# Reading a nanobody's interface with ribonuclease H

What is most distinctive about this face of ribonuclease H from Paracoccaceae? It is a proline in a loop near the start of the chain, with other prolines close by: a rigid, greasy edge beside a helix and a set of strands. The binder is a nanobody, a single antibody domain with three variable loops, CDR1, CDR2 and CDR3.

Target sequence: MNKAMTAALPPVPTCIVIYTGSSCQTQSEVGGHAAILCRYIDGELAKRMDRTGGDAQTTNNRMDMVAVIEGLKQIKLDEALPIFIVCGAQIIVRGMTEWLPGWIAKGWCNGKGEKIGNVDLWQEIIELCNGLNVTFLHASGHSGGPLQEEAHRLAVKARGQRKTRNVKFIKGEPA

Starting binder sequence: EVQLVESGGGVVQPGGSLRLSCVASRISISNLVMAWYRQTPGNQRDWLATIADNDNTYYADSVKGRFTVSRDNAKNTVYLQMNSLRPEDTALYYCRDANSDYWGQGTLVTVSS

The two are predicted to dock like this:
Amino acid sequence: MNKAMTAALPPVPTCIVIYTGSSCQTQSEVGGHAAILCRYIDGELAKRMDRTGGDAQTTNNRMDMVAVIEGLKQIKLDEALPIFIVCGAQIIVRGMTEWLPGWIAKGWCNGKGEKIGNVDLWQEIIELCNGLNVTFLHASGHSGGPLQEEAHRLAVKARGQRKTRNVKFIKGEPA
Amino acid sequence: EVQLVESGGGVVQPGGSLRLSCVASRISISNLVMAWYRQTPGNQRDWLATIADNDNTYYADSVKGRFTVSRDNAKNTVYLQMNSLRPEDTALYYCRDANSDYWGQGTLVTVSS
Repeated sequence: MNKAMTAALPPVPTCIVIYTGSSCQTQSEVGGHAAILCRYIDGELAKRMDRTGGDAQTTNNRMDMVAVIEGLKQIKLDEALPIFIVCGAQIIVRGMTEWLPGWIAKGWCNGKGEKIGNVDLWQEIIELCNGLNVTFLHASGHSGGPLQEEAHRLAVKARGQRKTRNVKFIKGEPA
Repeated sequence: EVQLVESGGGVVQPGGSLRLSCVASRISISNLVMAWYRQTPGNQRDWLATIADNDNTYYADSVKGRFTVSRDNAKNTVYLQMNSLRPEDTALYYCRDANSDYWGQGTLVTVSS
């Protein structure tokens, strides 16, 4: 019995899980992002694809959101499987699950009437989720498991790349 | 550390019903994705049901229509209502916090005539 395999169990056996990671060097503002997309069928990993990219001038929050966006862009139109997006950043999960209605009602402004940050990215995430069954999960510490940790490592490695690229299909190439 | 405690298992005749509970401590379940699994000796844990933080539910084909997952955030408890029980439902039943991958100790259900 291999205990390492239990750390990667999906929330439901047949679904898509997108593990997201980011990194940004504060002084240089050089950032990286990563999304590891895993399609599970009956509890077995059927397909894995990694997306990574960089930005020469960015922030951690923007890279977290770009990781989500780049993962969602790989999802086909009319995907019927549930999609779980694993985020290390609580701001994305709380934004999508509790803050959005208030922001939209106030024209994307905080309580002082100031525009909230990253409205462009929030709006893009909303648009990409339209028509899909998406759930956002926060995973802190080791709770996201090896793939969440790997998404972070890929993001660190990707810092400074000028554009997003698919790294490779790791398992279960398209039929 | 987070603790999940299952209860409500027991011995029941085929066709009977049981309600399992999973009480969480040191973590609120209100924003968690929670799941139920079961295990028979010598086998991997089988997934049964998942309830997402938005209350969307998912079921294994083997239990769909017979089992219902629900939660009561005020009691910090997830439930599994099991109806029309069959001998093959005999197993140790676990709940899981899918966000943090914590598991309970399990509660035993025996379905026998």

Residues are counted straight along each chain, not by an antibody scheme. The structures are computed, and every gain, loss or lack of change described here is likewise a computational estimate, not a measurement.

That proline is the target's Pro11. In the starting model, the binder's Thr50 hydrogen-bonds to its backbone and Trp47 covers neighboring Val12 and Pro13. Tyr58 reaches Val12, Pro82, Phe84 and Asn133. From CDR3, Arg96 holds the backbone of Leu9 and Pro10, while Asn99 meets Leu137 and the backbone of His138. Val33 also rests on Leu137.

## The helix at Glu98 and the loop at Pro11

Is Ser30→Arg/Ala98→Val expected to increase the affinity of the binder for the target?

Prediction: Yes, a large increase is expected, and both mutations join the incumbent. In CDR1, Ser30 has no steady partner, whereas Arg30 lightly contacts the target's Glu98. In CDR3, Ala98 only grazes Pro11, and Val98 covers it more fully. A positive charge near an acid and a larger greasy side chain against proline both plausibly help, but the design doesn't separate them.

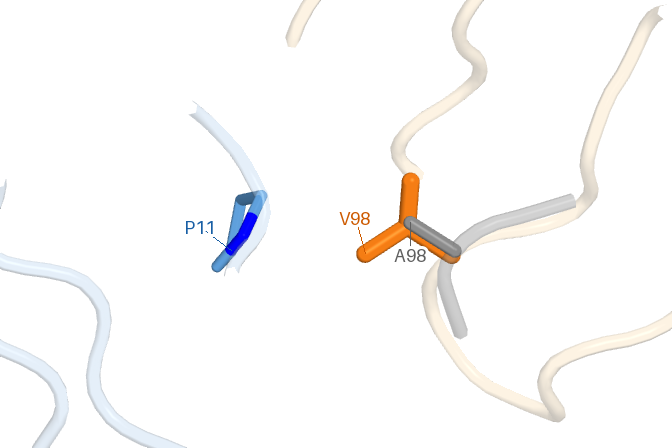
Close-up of Ala98→Val, with the old side chain in gray, the new one in orange and the target's Pro11 in blue. In every panel, a dashed line is a polar contact in that particular model; only those that persist from model to model count as bonds in the text.

Following Asn31→Phe/Leu32→Asn, how does the binder compare with the incumbent in its binding to the target?

Prediction: It binds better, so both mutations are carried forward. Asn31, in CDR1, hydrogen-bonds to Glu98; Phe31 gives that up and lies against Arg94 and Glu98 on the helix. Residue 32 has no steady target contact before or after. The broader aromatic surface at 31 may outweigh the lost hydrogen bond, though the share owed to Asn32 is unknown.

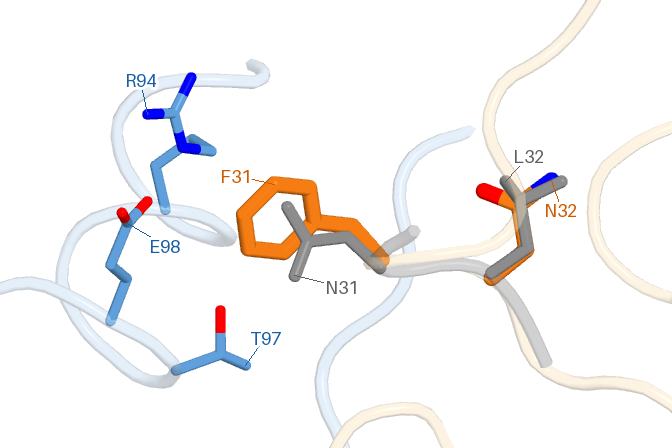
Close-up of Asn31→Phe/Leu32→Asn beside the target's Arg94, Thr97 and Glu98.

## The strand edge, the proline loop and the helix

True or false: compared with the incumbent, Tyr58→Trp/Arg96→Lys changes binding to the target very little.

Prediction: False; binding deteriorates, and the incumbent stands. In CDR2, Trp58 still meets Val12 and Phe84 and adds Thr135, but it loses Pro82 and the hydrogen bond to Asn133. In CDR3, Lys96 stays against Leu9 without Arg96's hydrogen bonds to the backbone of Leu9 and Pro10. The whole pose shifts too: Phe31 leaves Arg94 and Glu98 for Ser140, and Val33 and Thr50 move onto Pro11. The lost polar contacts are a likely cost, but the blame can't be divided.

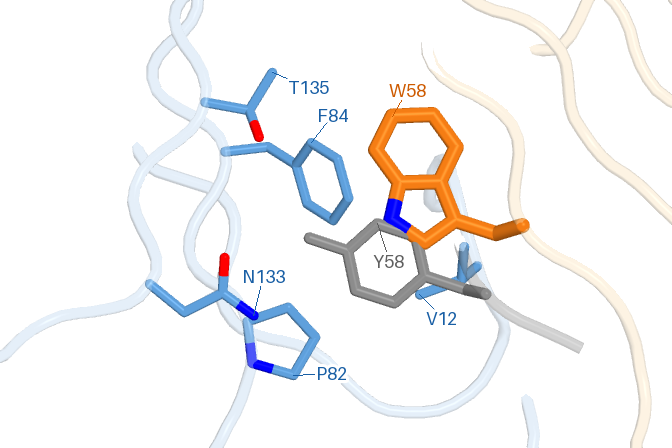
Close-up of Tyr58→Trp near the target's Val12, Pro82, Phe84, Asn133 and Thr135.

Is Phe31→Tyr/Val98→Leu expected to increase the affinity of the binder for the target?

Prediction: No; a large decrease is expected, and neither mutation is kept. This is surprising at residue 31, where Tyr31 keeps Phe31's contacts with Arg94 and Glu98 and adds hydrogen bonds to both. Leu98 still covers Pro11. The recorded loss lies elsewhere: the binder's Tyr37 no longer touches Leu9. Leucine's extra bulk at 98 may disturb its surroundings, but this pair alone can't show that.

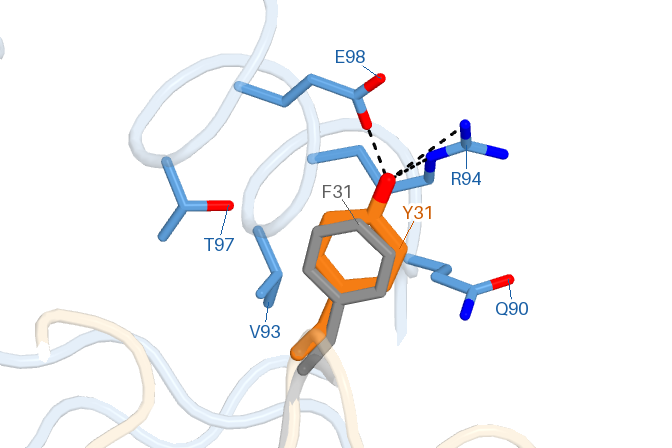
Close-up of Phe31→Tyr with the target's Gln90, Val93, Arg94, Thr97 and Glu98.

## CDR2 at Phe136 and CDR1 on the helix

Following Asp53→Asn, how does the binder compare with the incumbent in its binding to the target?

Prediction: It binds better, and Asn53 enters the incumbent. Asp53, in CDR2, makes only light contact with Val93, Thr97, Thr135 and Phe136. Asn53 hydrogen-bonds to the backbone of Phe136, and Phe31 now also reaches Thr97. Swapping a charged acid for a neutral amide probably suits this spot, since it removes a charge while keeping the side chain polar.

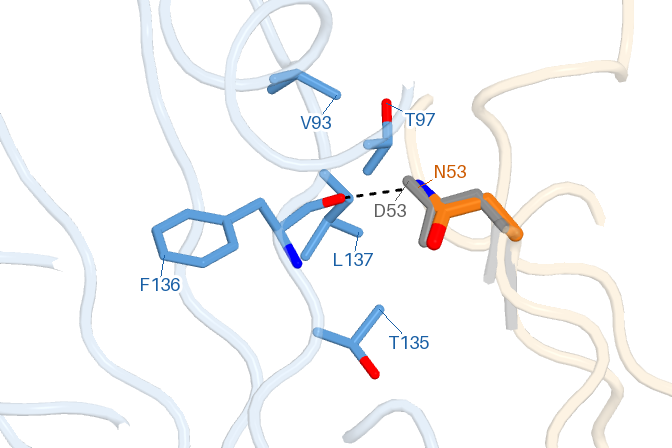
Close-up of Asp53→Asn among the target's Val93, Thr97, Thr135, Phe136 and Leu137.

True or false: compared with the incumbent, Phe31→Trp changes binding to the target very little.

Prediction: True, so the incumbent keeps Phe31. Trp31 remains against Arg94 and Glu98 but loses Thr97. Both side chains are large and aromatic, which probably explains why the helix accepts either.

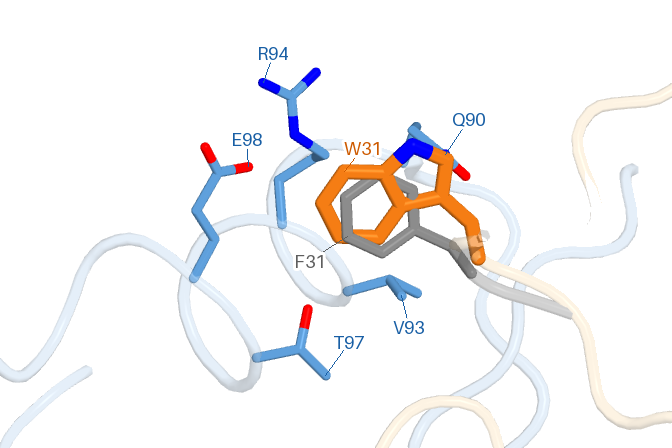
Close-up of Phe31→Trp with the target's Gln90, Val93, Arg94, Thr97 and Glu98.

## CDR3 from the Ala8 loop to Leu137

Is Asp101→Gln/Tyr102→Met expected to increase the affinity of the binder for the target?

Prediction: No; no change is expected, and the incumbent stays as it is. Asp101 lightly touches Thr6, Ala7 and Ala8, while Gln101 settles more firmly on Ala8. Neither Tyr102 nor Met102 finds a steady partner. This end of CDR3 appears to lie at the margin of the interface, where a modest new contact adds little.

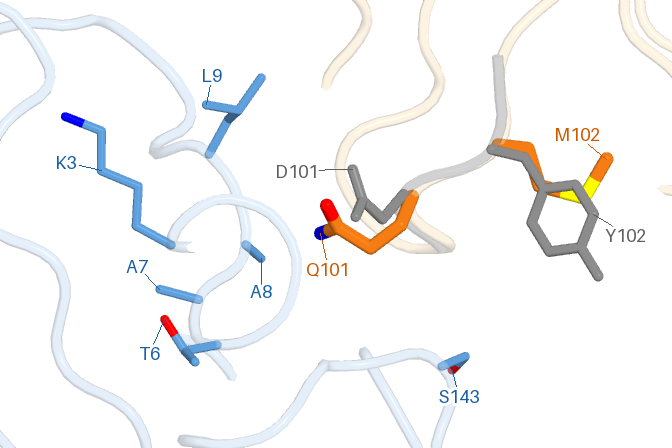
Close-up of Asp101→Gln/Tyr102→Met near the target's Lys3, Thr6, Ala7, Ala8, Leu9 and Ser143.

Following Asn99→Asp, how does the binder compare with the incumbent in its binding to the target?

Prediction: It binds worse, and Asn99 remains. The contacts don't explain this: Asp99, like Asn99, lies against Leu137 and hydrogen-bonds to the backbone of His138. What does change is charge, so the new negative charge may be unwelcome here even though the modelled contacts survive.

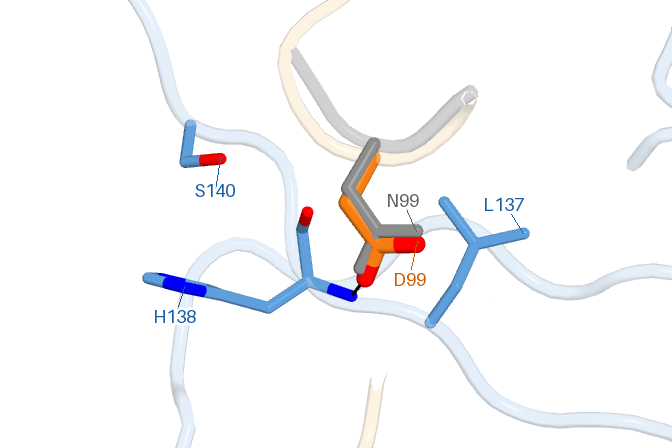
Close-up of Asn99→Asp with the target's Leu137, His138 and Ser140.

True or false: compared with the incumbent, Val33→Tyr/Ser100→Lys changes binding to the target very little.

Prediction: False; binding deteriorates by a wide margin, and the mutations are dropped. In the incumbent, Val33 of CDR1 covers Leu137, and Ser100 of CDR3 brushes Ser143. The modelled pose with Tyr33 and Lys100 is too uncertain for its contacts to be read. Tyrosine is much larger than valine and may not fit over Leu137, but the added charge of Lys100 can't be ruled out as the cause.

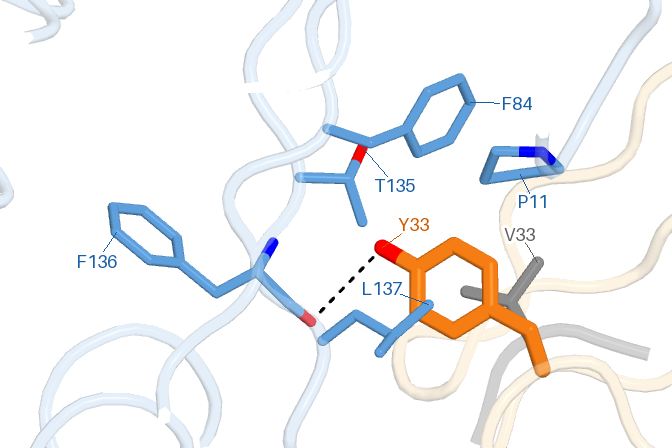
Close-up of Val33→Tyr around the target's Pro11, Phe84, Thr135, Phe136 and Leu137.

## Charge at Glu98, polarity at Asn133

Is Arg30→Lys/Tyr102→Asp expected to increase the affinity of the binder for the target?

Prediction: No; no change is expected, and the incumbent is retained. Arg30 now forms a salt bridge with Glu98, and Lys30 preserves it, as its matching positive charge would suggest. Asp102 gains a salt bridge with the target's Lys3, where Tyr102 has no steady contact. Even so, that extra pairing brings no predicted benefit overall.

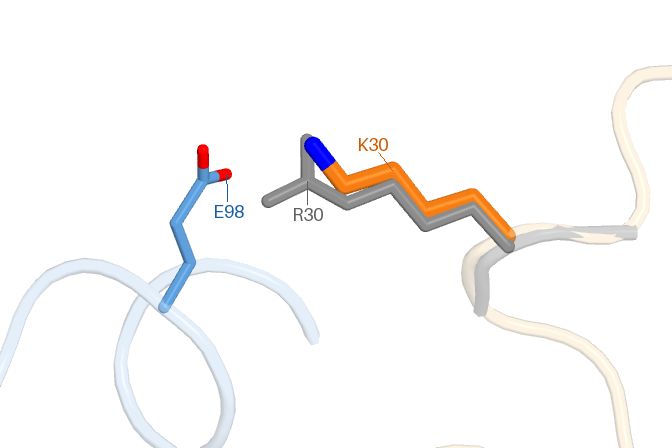
Close-up of Arg30→Lys beside the target's Glu98.

Following Asn56→His, how does the binder compare with the incumbent in its binding to the target?

Prediction: It binds comparably, and Asn56 stays. This CDR2 residue hydrogen-bonds to Asn133, and His56 does the same. Both side chains are polar, so the swap probably preserves what matters here.

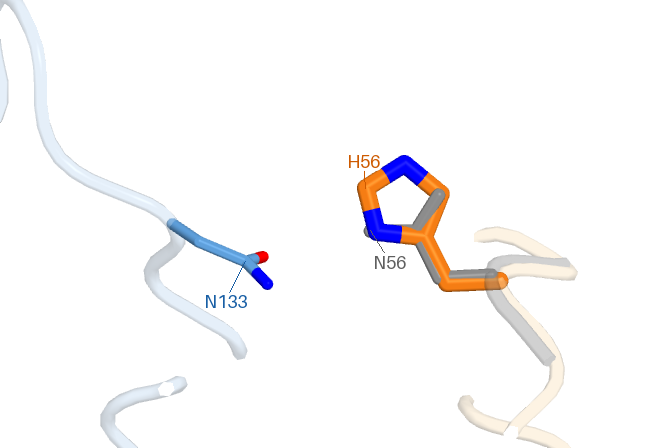
Close-up of Asn56→His with the target's Asn133.

True or false: compared with the incumbent, Asn54→Gly/Asn56→Ile changes binding to the target very little.

Prediction: True, and the incumbent is unchanged. Gly54 gives up light contacts with Val134 and Thr135, and Ile56 merely grazes Asn133 without a hydrogen bond. Meanwhile, Asn53 moves against Thr135. The hydrogen bond from residue 56 seems dispensable, perhaps because Tyr58 also bonds to Asn133 in the incumbent.

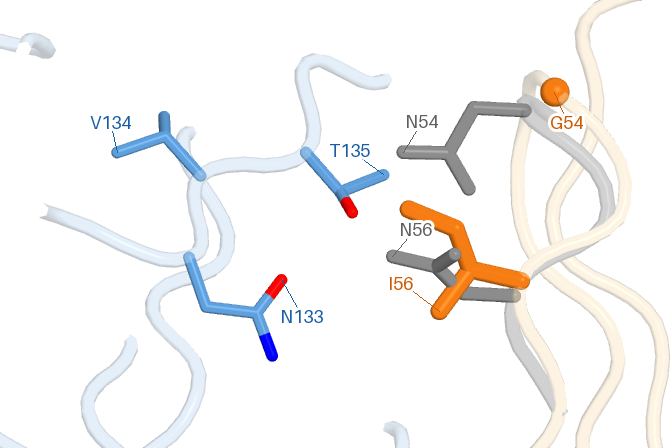
Close-up of Asn54→Gly/Asn56→Ile near the target's Asn133, Val134 and Thr135.

## From Ser143 back to the strands and helix

Is Ser100→Leu expected to increase the affinity of the binder for the target?

Prediction: No; no change is expected, and Ser100 remains. Both Ser100 and Leu100 make only slight contact with Ser143. A greasy side chain beside a small polar one has little to gain, which fits the flat result.

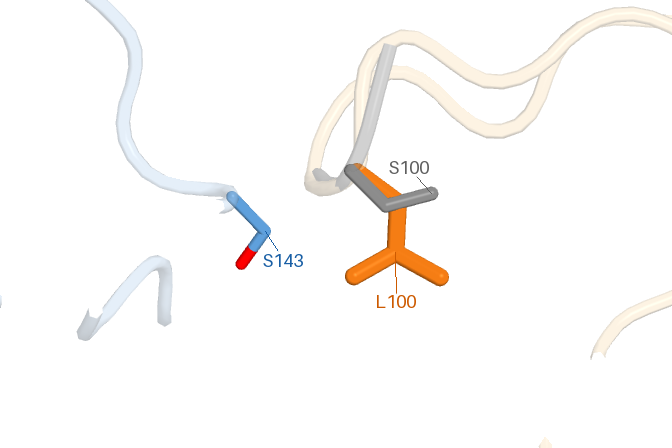
Close-up of Ser100→Leu with the target's Ser143.

Following Arg30→Lys/Ala52→Tyr, how does the binder compare with the incumbent in its binding to the target?

Prediction: It binds much worse, and both mutations are set aside. Tyr52, in CDR2, lies against Thr135, which Ala52 only lightly touches. In exchange, Lys30 loses Glu98, Asn53 loses the backbone of Phe136, and Asn56 loses Asn133. Because Lys30 is tolerated alongside Asp102, suspicion falls on the bulk of Tyr52, though no design tests it alone.

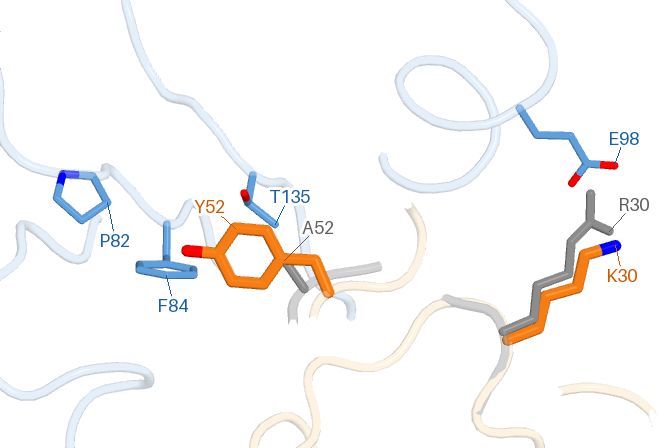
Close-up of Arg30→Lys/Ala52→Tyr with the target's Pro82, Phe84, Glu98 and Thr135.

True or false: compared with the incumbent, Asn53→Ser/Tyr58→Leu changes binding to the target very little.

Prediction: False; binding deteriorates, and the incumbent holds. Ser53 only skims Thr97, Thr135 and Phe136, without the hydrogen bond to the Phe136 backbone. Leu58 keeps Val12 and Pro82 but loses Phe84 and the bond to Asn133. Asn56 also lets go of Asn133, while Ala52 settles on Thr135. Leucine can't replace tyrosine's polar group, a probable part of the cost, but Ser53 may contribute as well.

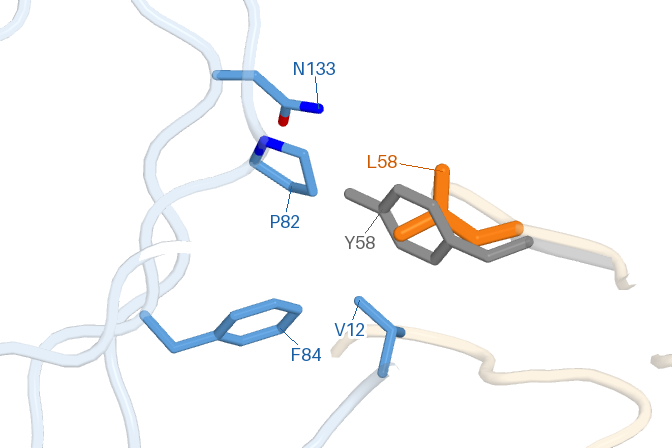
Close-up of Tyr58→Leu with the target's Val12, Pro82, Phe84 and Asn133.

Is Phe31→Tyr/Asp55→Gly expected to increase the affinity of the binder for the target?

Prediction: No; no change is expected, and the incumbent keeps Phe31 and Asp55. Tyr31 gains hydrogen bonds to Arg94 and Glu98 but gives up Thr97. Residue 55 has no steady contact either way, and Asn54 picks up a hydrogen bond to Thr135. The new polar contacts may simply offset what is lost.

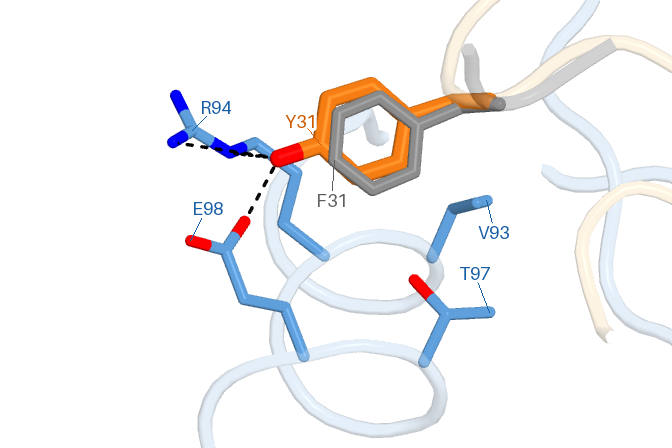
Close-up of Phe31→Tyr with the target's Val93, Arg94, Thr97 and Glu98.

## What this target wants from a binder

Which design finishes best? It is the incumbent carrying Arg30, Phe31, Asn32, Asn53 and Val98, predicted to bind far better than the starting binder.

Final binder sequence: EVQLVESGGGVVQPGGSLRLSCVASRISIRFNVMAWYRQTPGNQRDWLATIANNDNTYYADSVKGRFTVSRDNAKNTVYLQMNSLRPEDTALYYCRDVNSDYWGQGTLVTVSS

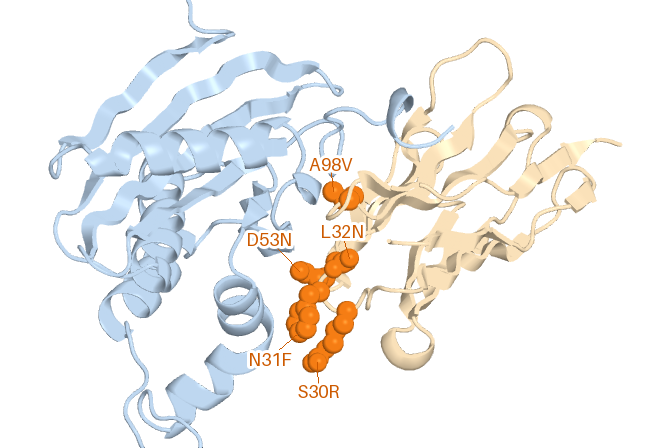
The whole final complex, with the target in pale blue, the binder in pale orange and the side chains that differ from the start as orange spheres.

Which positions carry the interface? On the helix, the predictions favor a positive charge at 30 to pair with Glu98, and a large aromatic at 31. Phe31, Trp31 and Tyr31 all look workable there, although Tyr31 does badly when paired with Leu98.

At the proline loop, they favor a mid-sized greasy residue at 98. Val98 arrives in a much improved pair; Leu98 appears only in a much poorer one, and its partner Tyr31 is tolerated elsewhere, so extra bulk at 98 is suspect.

On the strands, Asn53 is the clearest single gain. Tyr58, which is both aromatic and polar, looks worth keeping: Trp58 and Leu58 each appear in weaker designs, though never alone. Arg96 deserves similar care, since Lys96 is tried only beside Trp58. Residue 56 is more forgiving.

What is best avoided? The predictions disfavor a negative charge at 53 or 99. They also give reason to be wary of large side chains at 33 and 52, although both warnings come from paired mutations. Changes at 101 and 102 offer little, as does leucine at 100.